# Reading a Minibinder's Interface with THEM4

The starting design is a helical minibinder of 91 residues that lies across strands and loops of its target, acyl-coenzyme A thioesterase THEM4.

Target sequence: MAGAHDHGDQQAPAGSGEGNVPGDGGVISRWTEHLAGQDTVEIGQRLPPHSPDCAGCGPNNPAGLHLHVVRTTTGVEAVHRFSDAQVGAPGIAHGGAVALAFDDLFGFALYTVGSLAVTRSLTIEYQAPFRLHHPYTFCAHVAQREGRRLLLHADAWDDTGRKAGSAAATFVVVGPGHFVASTEQSPR

Starting design: MSDKEKLKELIKALIEYLEKNVIVSFRILYELLELYSKVKNNPEFTEMVRKYMSDKMGYIGGGYSKPDEEKYKKAKEKFKKLLEELLKELD

Here is the predicted structure of the unmutated complex.
């Protein structure tokens, strides 16, 4: 079983945005735009990948899941089929691949609250096997906000509507300057 | 609030979301089916909601291929009309 990844900020590092390299279009720029305003409408109904090479959603990562995440009424969701590349037990997706799907989806859920946050914990309950080549619907949302702490919940259903798994995560909201050193070195 | 009144409020919210072109989550669609079963038990309605869910699954789950925007728009319009008819039946 894959452990939790403490890299919620790898997909959307917090930053002021004012120190960004002009016209870079990168991860920092996308998160800066998100922080500047909260919007329930996204271009094309699909949220842009965190980066081209993201293991969860990057279109250019040949080893990645290639998640396609959309913003919905209560959060974010994706429909995903695990391929042979994500096998664990025969015919069954590796628990780590399922964990990556949940973790990446939580990173997208930050679009719904307009705050930069970093992952503190990720807990996954595997309730039924995730079968390869079958579609699973993953839904994630911010369940509760307690000051700077965000509690996120997610569920995954198989194509018959039965729940196959669930996840909970805690994130901590960070200020705009949390990643200032990294943004001052922003690549082009 | 009674289950019937809860269902009416949910339906009104769903119609508004569909008009605003906001993607309605699968979690809310499952809640609709559960709540509907407590108020009525017409399998035709349930099957039509499941048809919309299937169309939505195909739209979202198409990978990096461009989704069929016109097919999904038609599915949303059919679903909205279904909800409007139920709302009238509930008063």
């Amino acid at each position: 079983m894959a452990g939790a990844h403490d890299h919620g900020d790898q997909q959307a590092p917090a930053g002021s945005g004012e120190g960004n390299v002009p016209g870079d279009g990168g991860v920092i720029s996308r998160w800066t735009e998100h922080l500047a305003g909260q919007d329930t409408v996204e271009i094309g109904q699909r949220l842009p990948p965190h980066s081209p090479d993201c293991a969860g959603c990057g279109p250019n990562n040949p080893a990645g899941l290639h998640l396609h995440v959309v913003r919905t009424t209560t959060g974010v969701e994706a429909v995903h089929r695990f391929s042979d590349a994500q096998v664990g037990a025969p015919g069954i997706a590796h628990g780590g691949a399922v964990a990556l799907a949940f973790d990446d989806l939580f990173g997208f859920a930050l679009y719904t609250v307009g705050s930069l946050a970093v992952t503190r914990s990720l807990t996954i309950e595997y309730q039924a096997p995730f079968r390869l080549h079958h579609p699973y619907t993953f839904c994630a949302h911010v369940a509760q906000r307690e000051g700077r702490r965000l509690l996120l919940h997610a569920d995954a259903w198989d194509d018959t509507g039965r729940k196959a798994g669930s996840a909970a995560a805690t994130f901590v909201v960070v200020g705009p300057g949390h990643f200032v050193a990294s943004t001052e070195q922003s690549p082009r | 609030m009674s289950d019937k009144e809860k269902l009416k409020e949910l339906i009104k919210a769903l119609i508004e979301y569909l008009e605003k072109n906001v993607i309605v989550s699968f979690r809310i669609l499952y809640e609709l089916l559960e709540l509907y079963s407590k108020v009525k038990n017409n399998p035709e309605f349930t099957e039509m909601v499941r048809k919309y869910m299937s169309d939505k699954m195909g739209y979202i789950g198409g990978g990096y291929s461009k989704p069929d925007e016109e097919k999904y728009k038609k599915a949303k319009e059919k679903f909205k009309k279904l909800l409007e008819e139920l709302l009238k039946e509930l008063d």

The binder loop after helix 1 runs along target Thr72 to Thr74, and helix 2 rests against target Trp157. Helix 3 covers target Glu77 and Val79, and the following loop reaches target His66 and His68.

Every structure and effect described here comes from a computer prediction, not a measurement. Each step is compared with the reference, the best design so far.

## The outer loop and helix 2

Binder Tyr64 lies against target Arg46, Pro59 and His66 and hydrogen-bonds to the backbone of Cys57. What does Tyr64→Gln do to the interaction?

Nothing notable; the predicted interaction holds, and the reference keeps tyrosine. Glutamine only grazes target His68, which suggests that the starting design depends little on the ring's contacts.

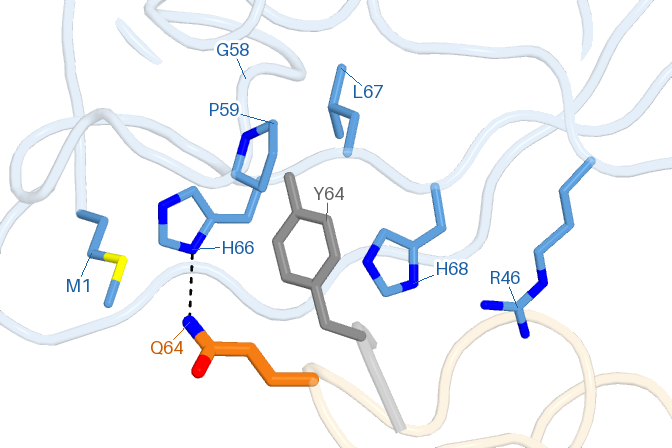
Tyr64→Gln near target Arg46, Pro59, His66 and His68, with the old side chain gray, the new one orange and target residues blue. Here and below, any dashes link polar atoms that lie close in one sampled model; the text goes by what most predictions agree on, which may be fewer bonds.

Binder Phe26 touches target Glu77 and Thr137, and its backbone hydrogen-bonds to Glu77. Would you keep Phe26→Tyr or drop it?

Keep it; predicted binding improves, making this the reference. The binder shifts, and Tyr26 retains the hydrogen bond while packing against target Thr137 and Trp157. Reaching the broad tryptophan ring may account for the gain.

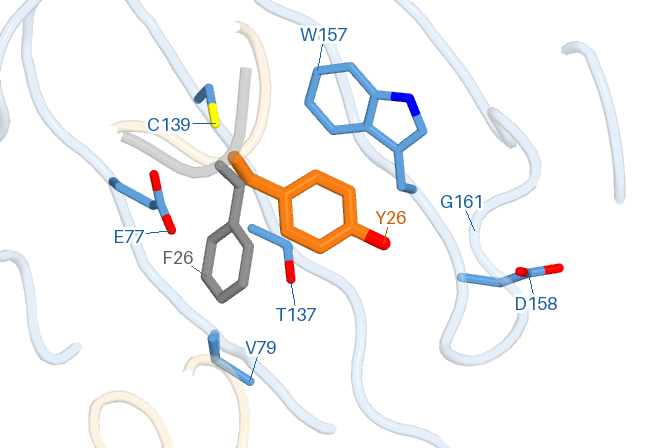
Phe26→Tyr beside target Glu77, Thr137 and Trp157.

Binder Tyr17 and Ser25 meet the target's threonine loop, where the serine makes two hydrogen bonds. Binder Arg27 touches target His141 and shares target Trp157 with binder Tyr30. Is Tyr17→Arg + Ser25→Asp + Arg27→Ile + Tyr30→Leu an upgrade or a downgrade?

A large predicted downgrade, so the reference stands. The variant cannot be placed reliably on the target, and no single edit can be blamed.

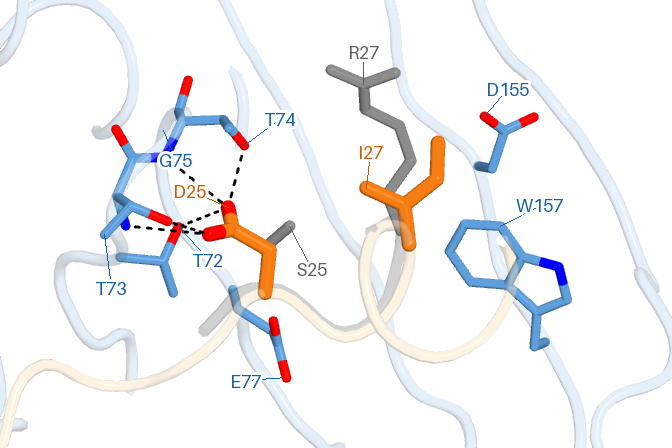
Ser25→Asp + Arg27→Ile near target Thr72 to Thr74, Asp155 and Trp157.

Binder Arg27 lies against target His141 and Trp157. What does Arg27→Ala alone do to the interaction?

It greatly loosens the modelled interaction, and arginine stays. No dependable binding arrangement emerges, possibly because a methyl group cannot reach the strands that the long arginine touches.

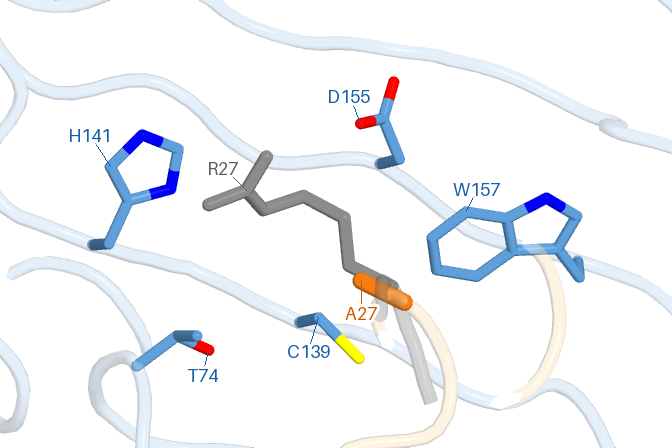
Arg27→Ala near target His141, Asp155 and Trp157.

Binder Tyr30 rests on target Trp157. Would you keep Tyr30→Ile or drop it?

Keep it; predicted binding improves greatly, and Ile30 joins the reference. It touches target Trp157 and Gly161, while binder Arg27 gains a salt bridge to target Asp155 and a hydrogen bond to the backbone of target Cys139. The smaller side chain probably lets helix 2 settle where the arginine can reach these partners.

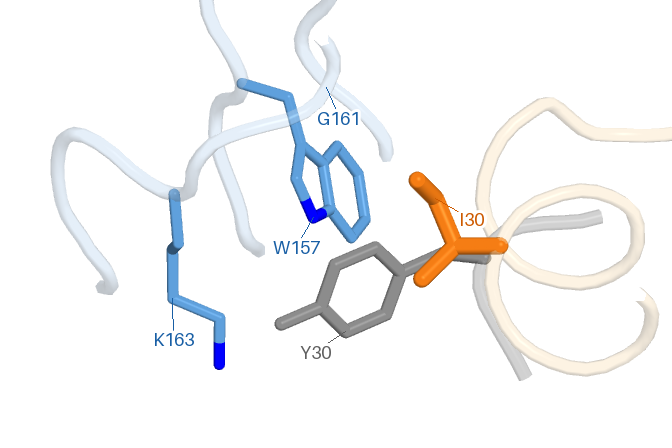
Tyr30→Ile beside target Trp157 and Gly161.

Binder Arg27 now combines those two polar contacts with packing against target Trp157. For binding, is Arg27→Leu an upgrade or a downgrade?

A steep downgrade in the prediction, so arginine remains. Leucine touches target Cys139 and Trp157 but makes neither polar contact, and binder Ile30 loses target Gly161. Nonpolar packing apparently cannot replace arginine's charged tip.

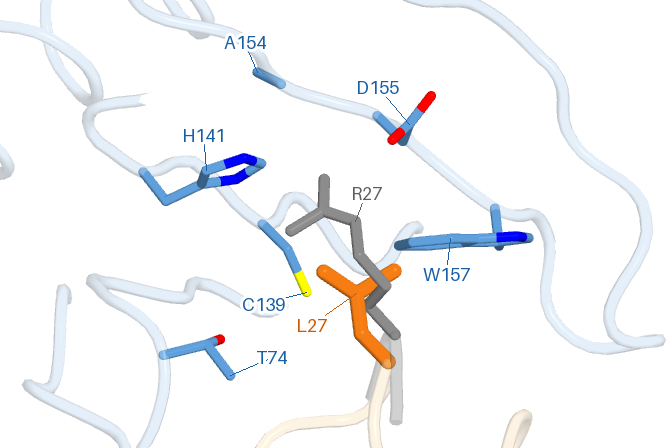
Arg27→Leu among target Cys139, Asp155 and Trp157.

## The threonine loop and neighbouring strands

Binder Tyr17 and Val22 touch target Thr73, with the valine also reaching target Ile43. Binder Ile23 meets target Gly44, Val70 and Thr72 and pairs backbones with Thr73, while binder Arg50 hydrogen-bonds to the backbone of target Thr160. What does Tyr17→Gln + Val22→Thr + Ile23→Arg + Arg50→Asn do to the interaction?

It sharply loosens the predicted interaction, and the reference is unchanged. With four edits and no trustworthy placement of the binder, the cause remains unclear.

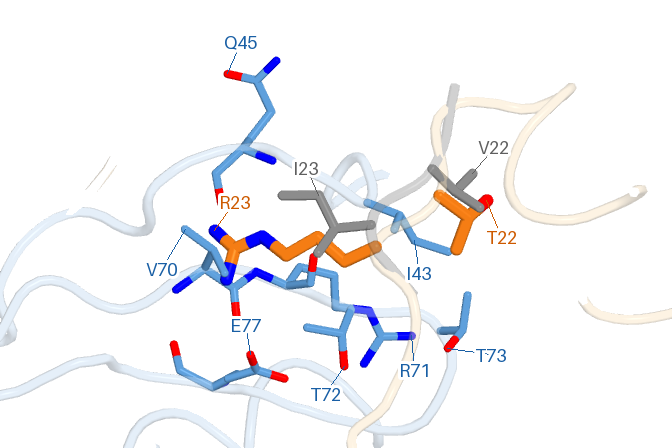
Val22→Thr + Ile23→Arg, with the variant laid onto the earlier design's pose, near target Ile43, Val70, Thr72 and Thr73.

Binder Tyr17 and Ser25 hold the threonine loop, binder Arg27 pairs with target Asp155, and binder Met57 touches target Val79, Pro135 and Asp159. Would you keep Tyr17→Lys + Ser25→Thr + Arg27→Glu + Met57→Ala or drop it?

Drop it; computed binding suffers badly. The binder sits differently, with its Thr25 on target Val79 and its Glu27 at target His68 and Val70, while Lys17 and Ala57 make little or no contact. Repulsion between the new glutamate and target Asp155 may contribute, though this step does not isolate it.

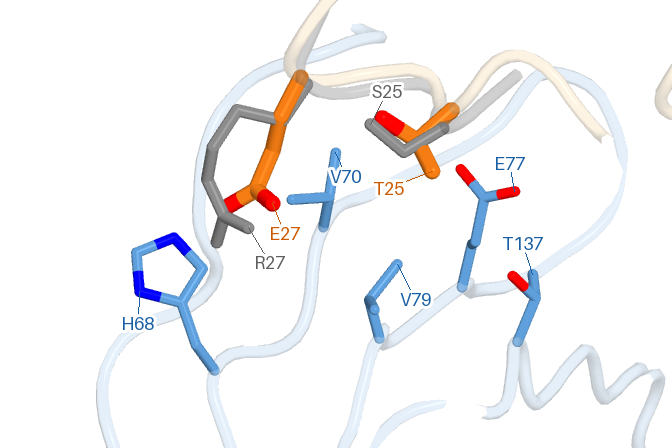
Ser25→Thr + Arg27→Glu, with the old binder laid onto the new pose, near target His68, Val70 and Val79.

Binder Val22 touches target Ile43 and Thr73, binder Tyr26 meets target Glu77, Thr137 and Trp157, and binder Ile28 rests on target Thr74. Binder Gly62 has no lasting contact. Is Val22→Gly + Tyr26→Phe + Ile28→Glu + Gly62→Ser an upgrade or a downgrade?

A predicted upgrade, and all four edits enter the reference. Glu28 still touches target Thr74 and adds a hydrogen bond to Thr73, which loses its bonds to the binder backbone at Ile23 and Ser25. Phe26 keeps the tyrosine's contacts, while Gly22 and Ser62 find no steady partner. A carboxylate plausibly suits this hydroxyl-rich loop, but the credit belongs to the set.

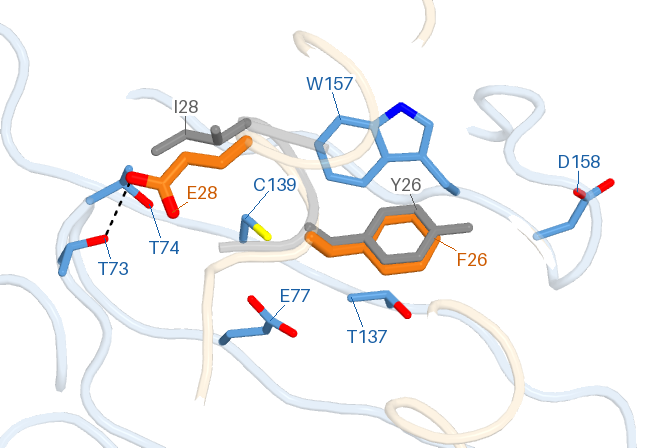
Tyr26→Phe + Ile28→Glu near target Thr73, Thr74, Thr137 and Trp157.

Binder Ile30 sits against target Trp157 and Gly161. What does Ile30→Tyr do to the interaction in this setting?

It loosens the computed interaction greatly, so isoleucine stays. Tyrosine touches the same residues, but binder Phe26 loses target Trp157 and binder Ser25 loses target Thr74. The bulkier ring seems to unseat its neighbours, consistent with the earlier comparison at this position.

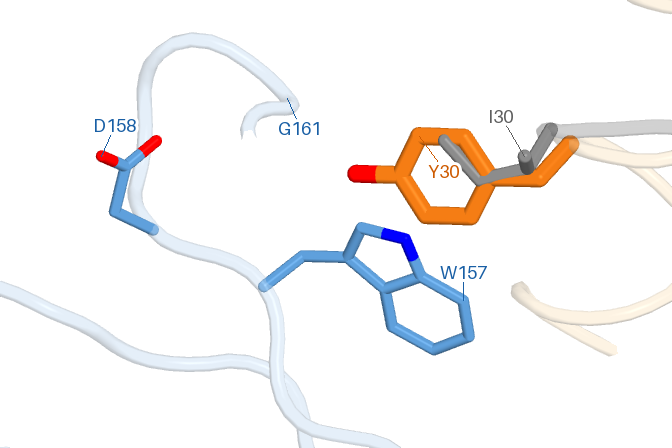
Ile30→Tyr beside target Trp157, Asp158 and Gly161.

## The flanking loops, helix 3 and the centre

Binder Tyr64 now lies against target Pro59, His66 and His68. Would you keep Tyr64→Gln in this reference or drop it?

Drop it; predicted binding suffers severely. Glutamine merely brushes target His66, and binder Asn21 loses target Ile43. Since the same edit is neutral in the starting design, the ring's value seems to depend on how the rest of the binder sits.

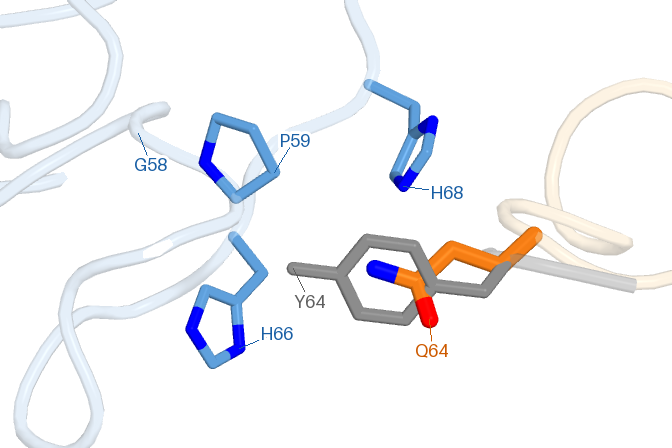
Tyr64→Gln near target Pro59, His66 and His68.

Binder Ile23 touches target Gly44. For binding, is Ile23→Glu an upgrade or a downgrade?

A predicted downgrade, and the reference keeps isoleucine. Glutamate retains target Gly44, adds Thr72 and restores the backbone pairing with Thr73, although binder Asn21 loses target Ile43. The cost of partly burying a charge may outweigh the added contacts.

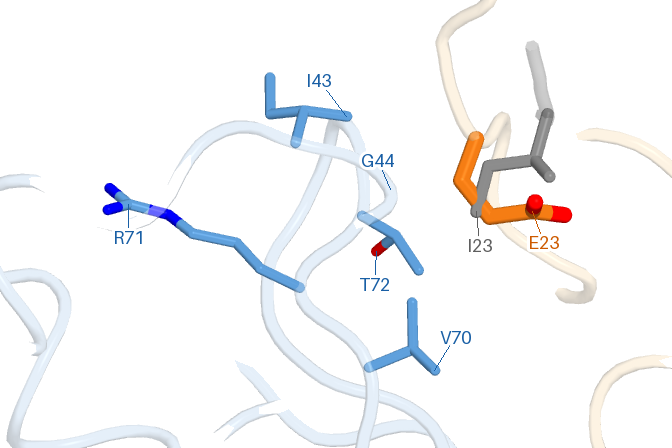
Ile23→Glu near target Ile43, Gly44 and Thr72.

Binder Asn21 touches target Ile43, and binder Lys56 forms a salt bridge with target Glu77. Binder Ile60 covers target Val70 and Val79, while binder Gly61 skims target Val79 and Arg81. What does Asn21→Leu + Lys56→Tyr + Ile60→Met + Gly61→Met do to the interaction?

Nothing notable; the modelled interaction holds, and the edits are not carried forward. Tyr56 hydrogen-bonds to target Glu77, Met60 keeps both valines, and Met61 lies against target Val79, Arg81 and Pro135. Leu21 makes only glancing contact, and binder Tyr64 loses target Pro59, so gains and losses may cancel.

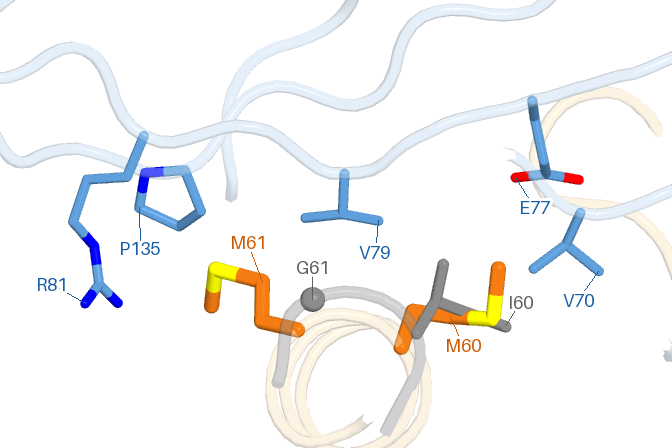
Ile60→Met + Gly61→Met near target Val70, Val79, Arg81 and Pro135.

Binder Lys51, in helix 3, has no consistent contact with the target. Would you keep Lys51→Glu or drop it?

Drop it; binding is expected to suffer. Glutamate has no steady partner either, so contacts do not explain the result. Reversing the charge might act at a distance.

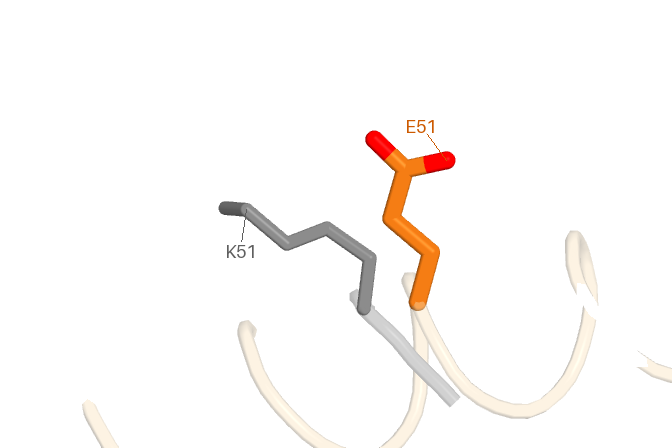
Lys51→Glu, with no target residue close enough to be drawn.

Binder Phe26 nestles against target Thr137 and Trp157, its backbone hydrogen-bonded to target Glu77. Is Phe26→Arg an upgrade or a downgrade?

A large predicted downgrade, so phenylalanine stays. Arginine keeps those contacts, but binder Asn21 and Ser25 lose packing against the target's loops. This site accommodates both phenylalanine and tyrosine, so it probably prefers an aromatic ring to a flexible, charged chain.

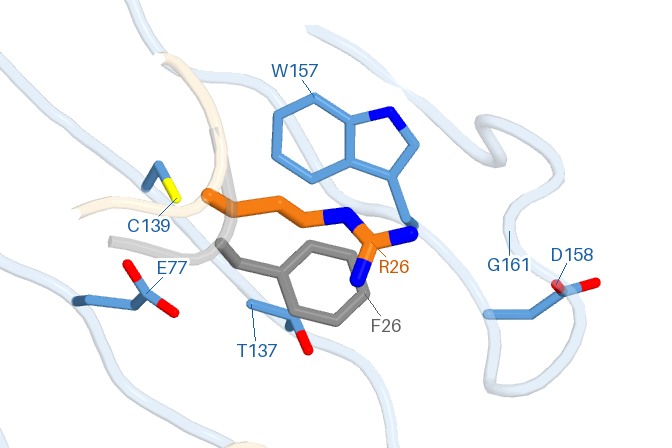
Phe26→Arg beside target Glu77, Thr137 and Trp157.

## The whole interface

The best design carries Val22→Gly + Ile28→Glu + Tyr30→Ile + Gly62→Ser. It is predicted to bind far better than the start, with a confidently modelled interface.

Final design: MSDKEKLKELIKALIEYLEKNGIVSFRELIELLELYSKVKNNPEFTEMVRKYMSDKMGYIGSGYSKPDEEKYKKAKEKFKKLLEELLKELD

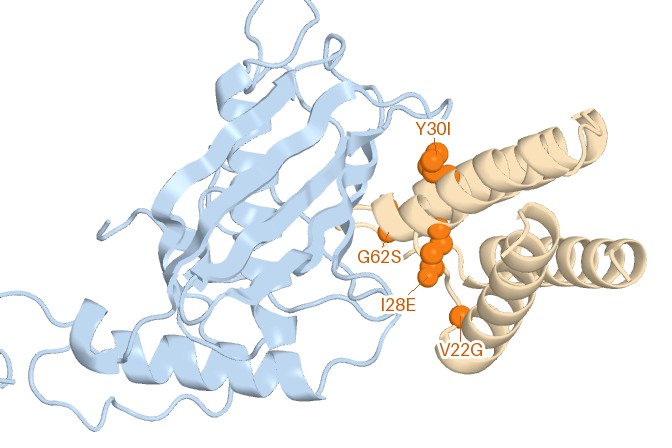
The final complex, with the target pale blue, the binder pale orange and side chains that differ from the start shown as orange spheres.

The predictions favor a binder whose helix 2 gathers three side chains around target Trp157: an aromatic ring at 26, an arginine at 27 that reaches target Asp155, and a compact, nonpolar isoleucine at 30. Binder Tyr64 also matters in this arrangement, laying its ring against target Pro59, His66 and His68.

Other binder positions appear to lend support, though none is tested alone. Polar Ser25 and Glu28 hydrogen-bond to the threonine loop, Lys56 pairs with target Glu77, and nonpolar Met57 and Ile60 cover target Val79.

In the binder, the predictions argue against arginine at 26, alanine or leucine at 27, tyrosine at 30, glutamate at 23 or 51 and, in the final arrangement, glutamine at 64.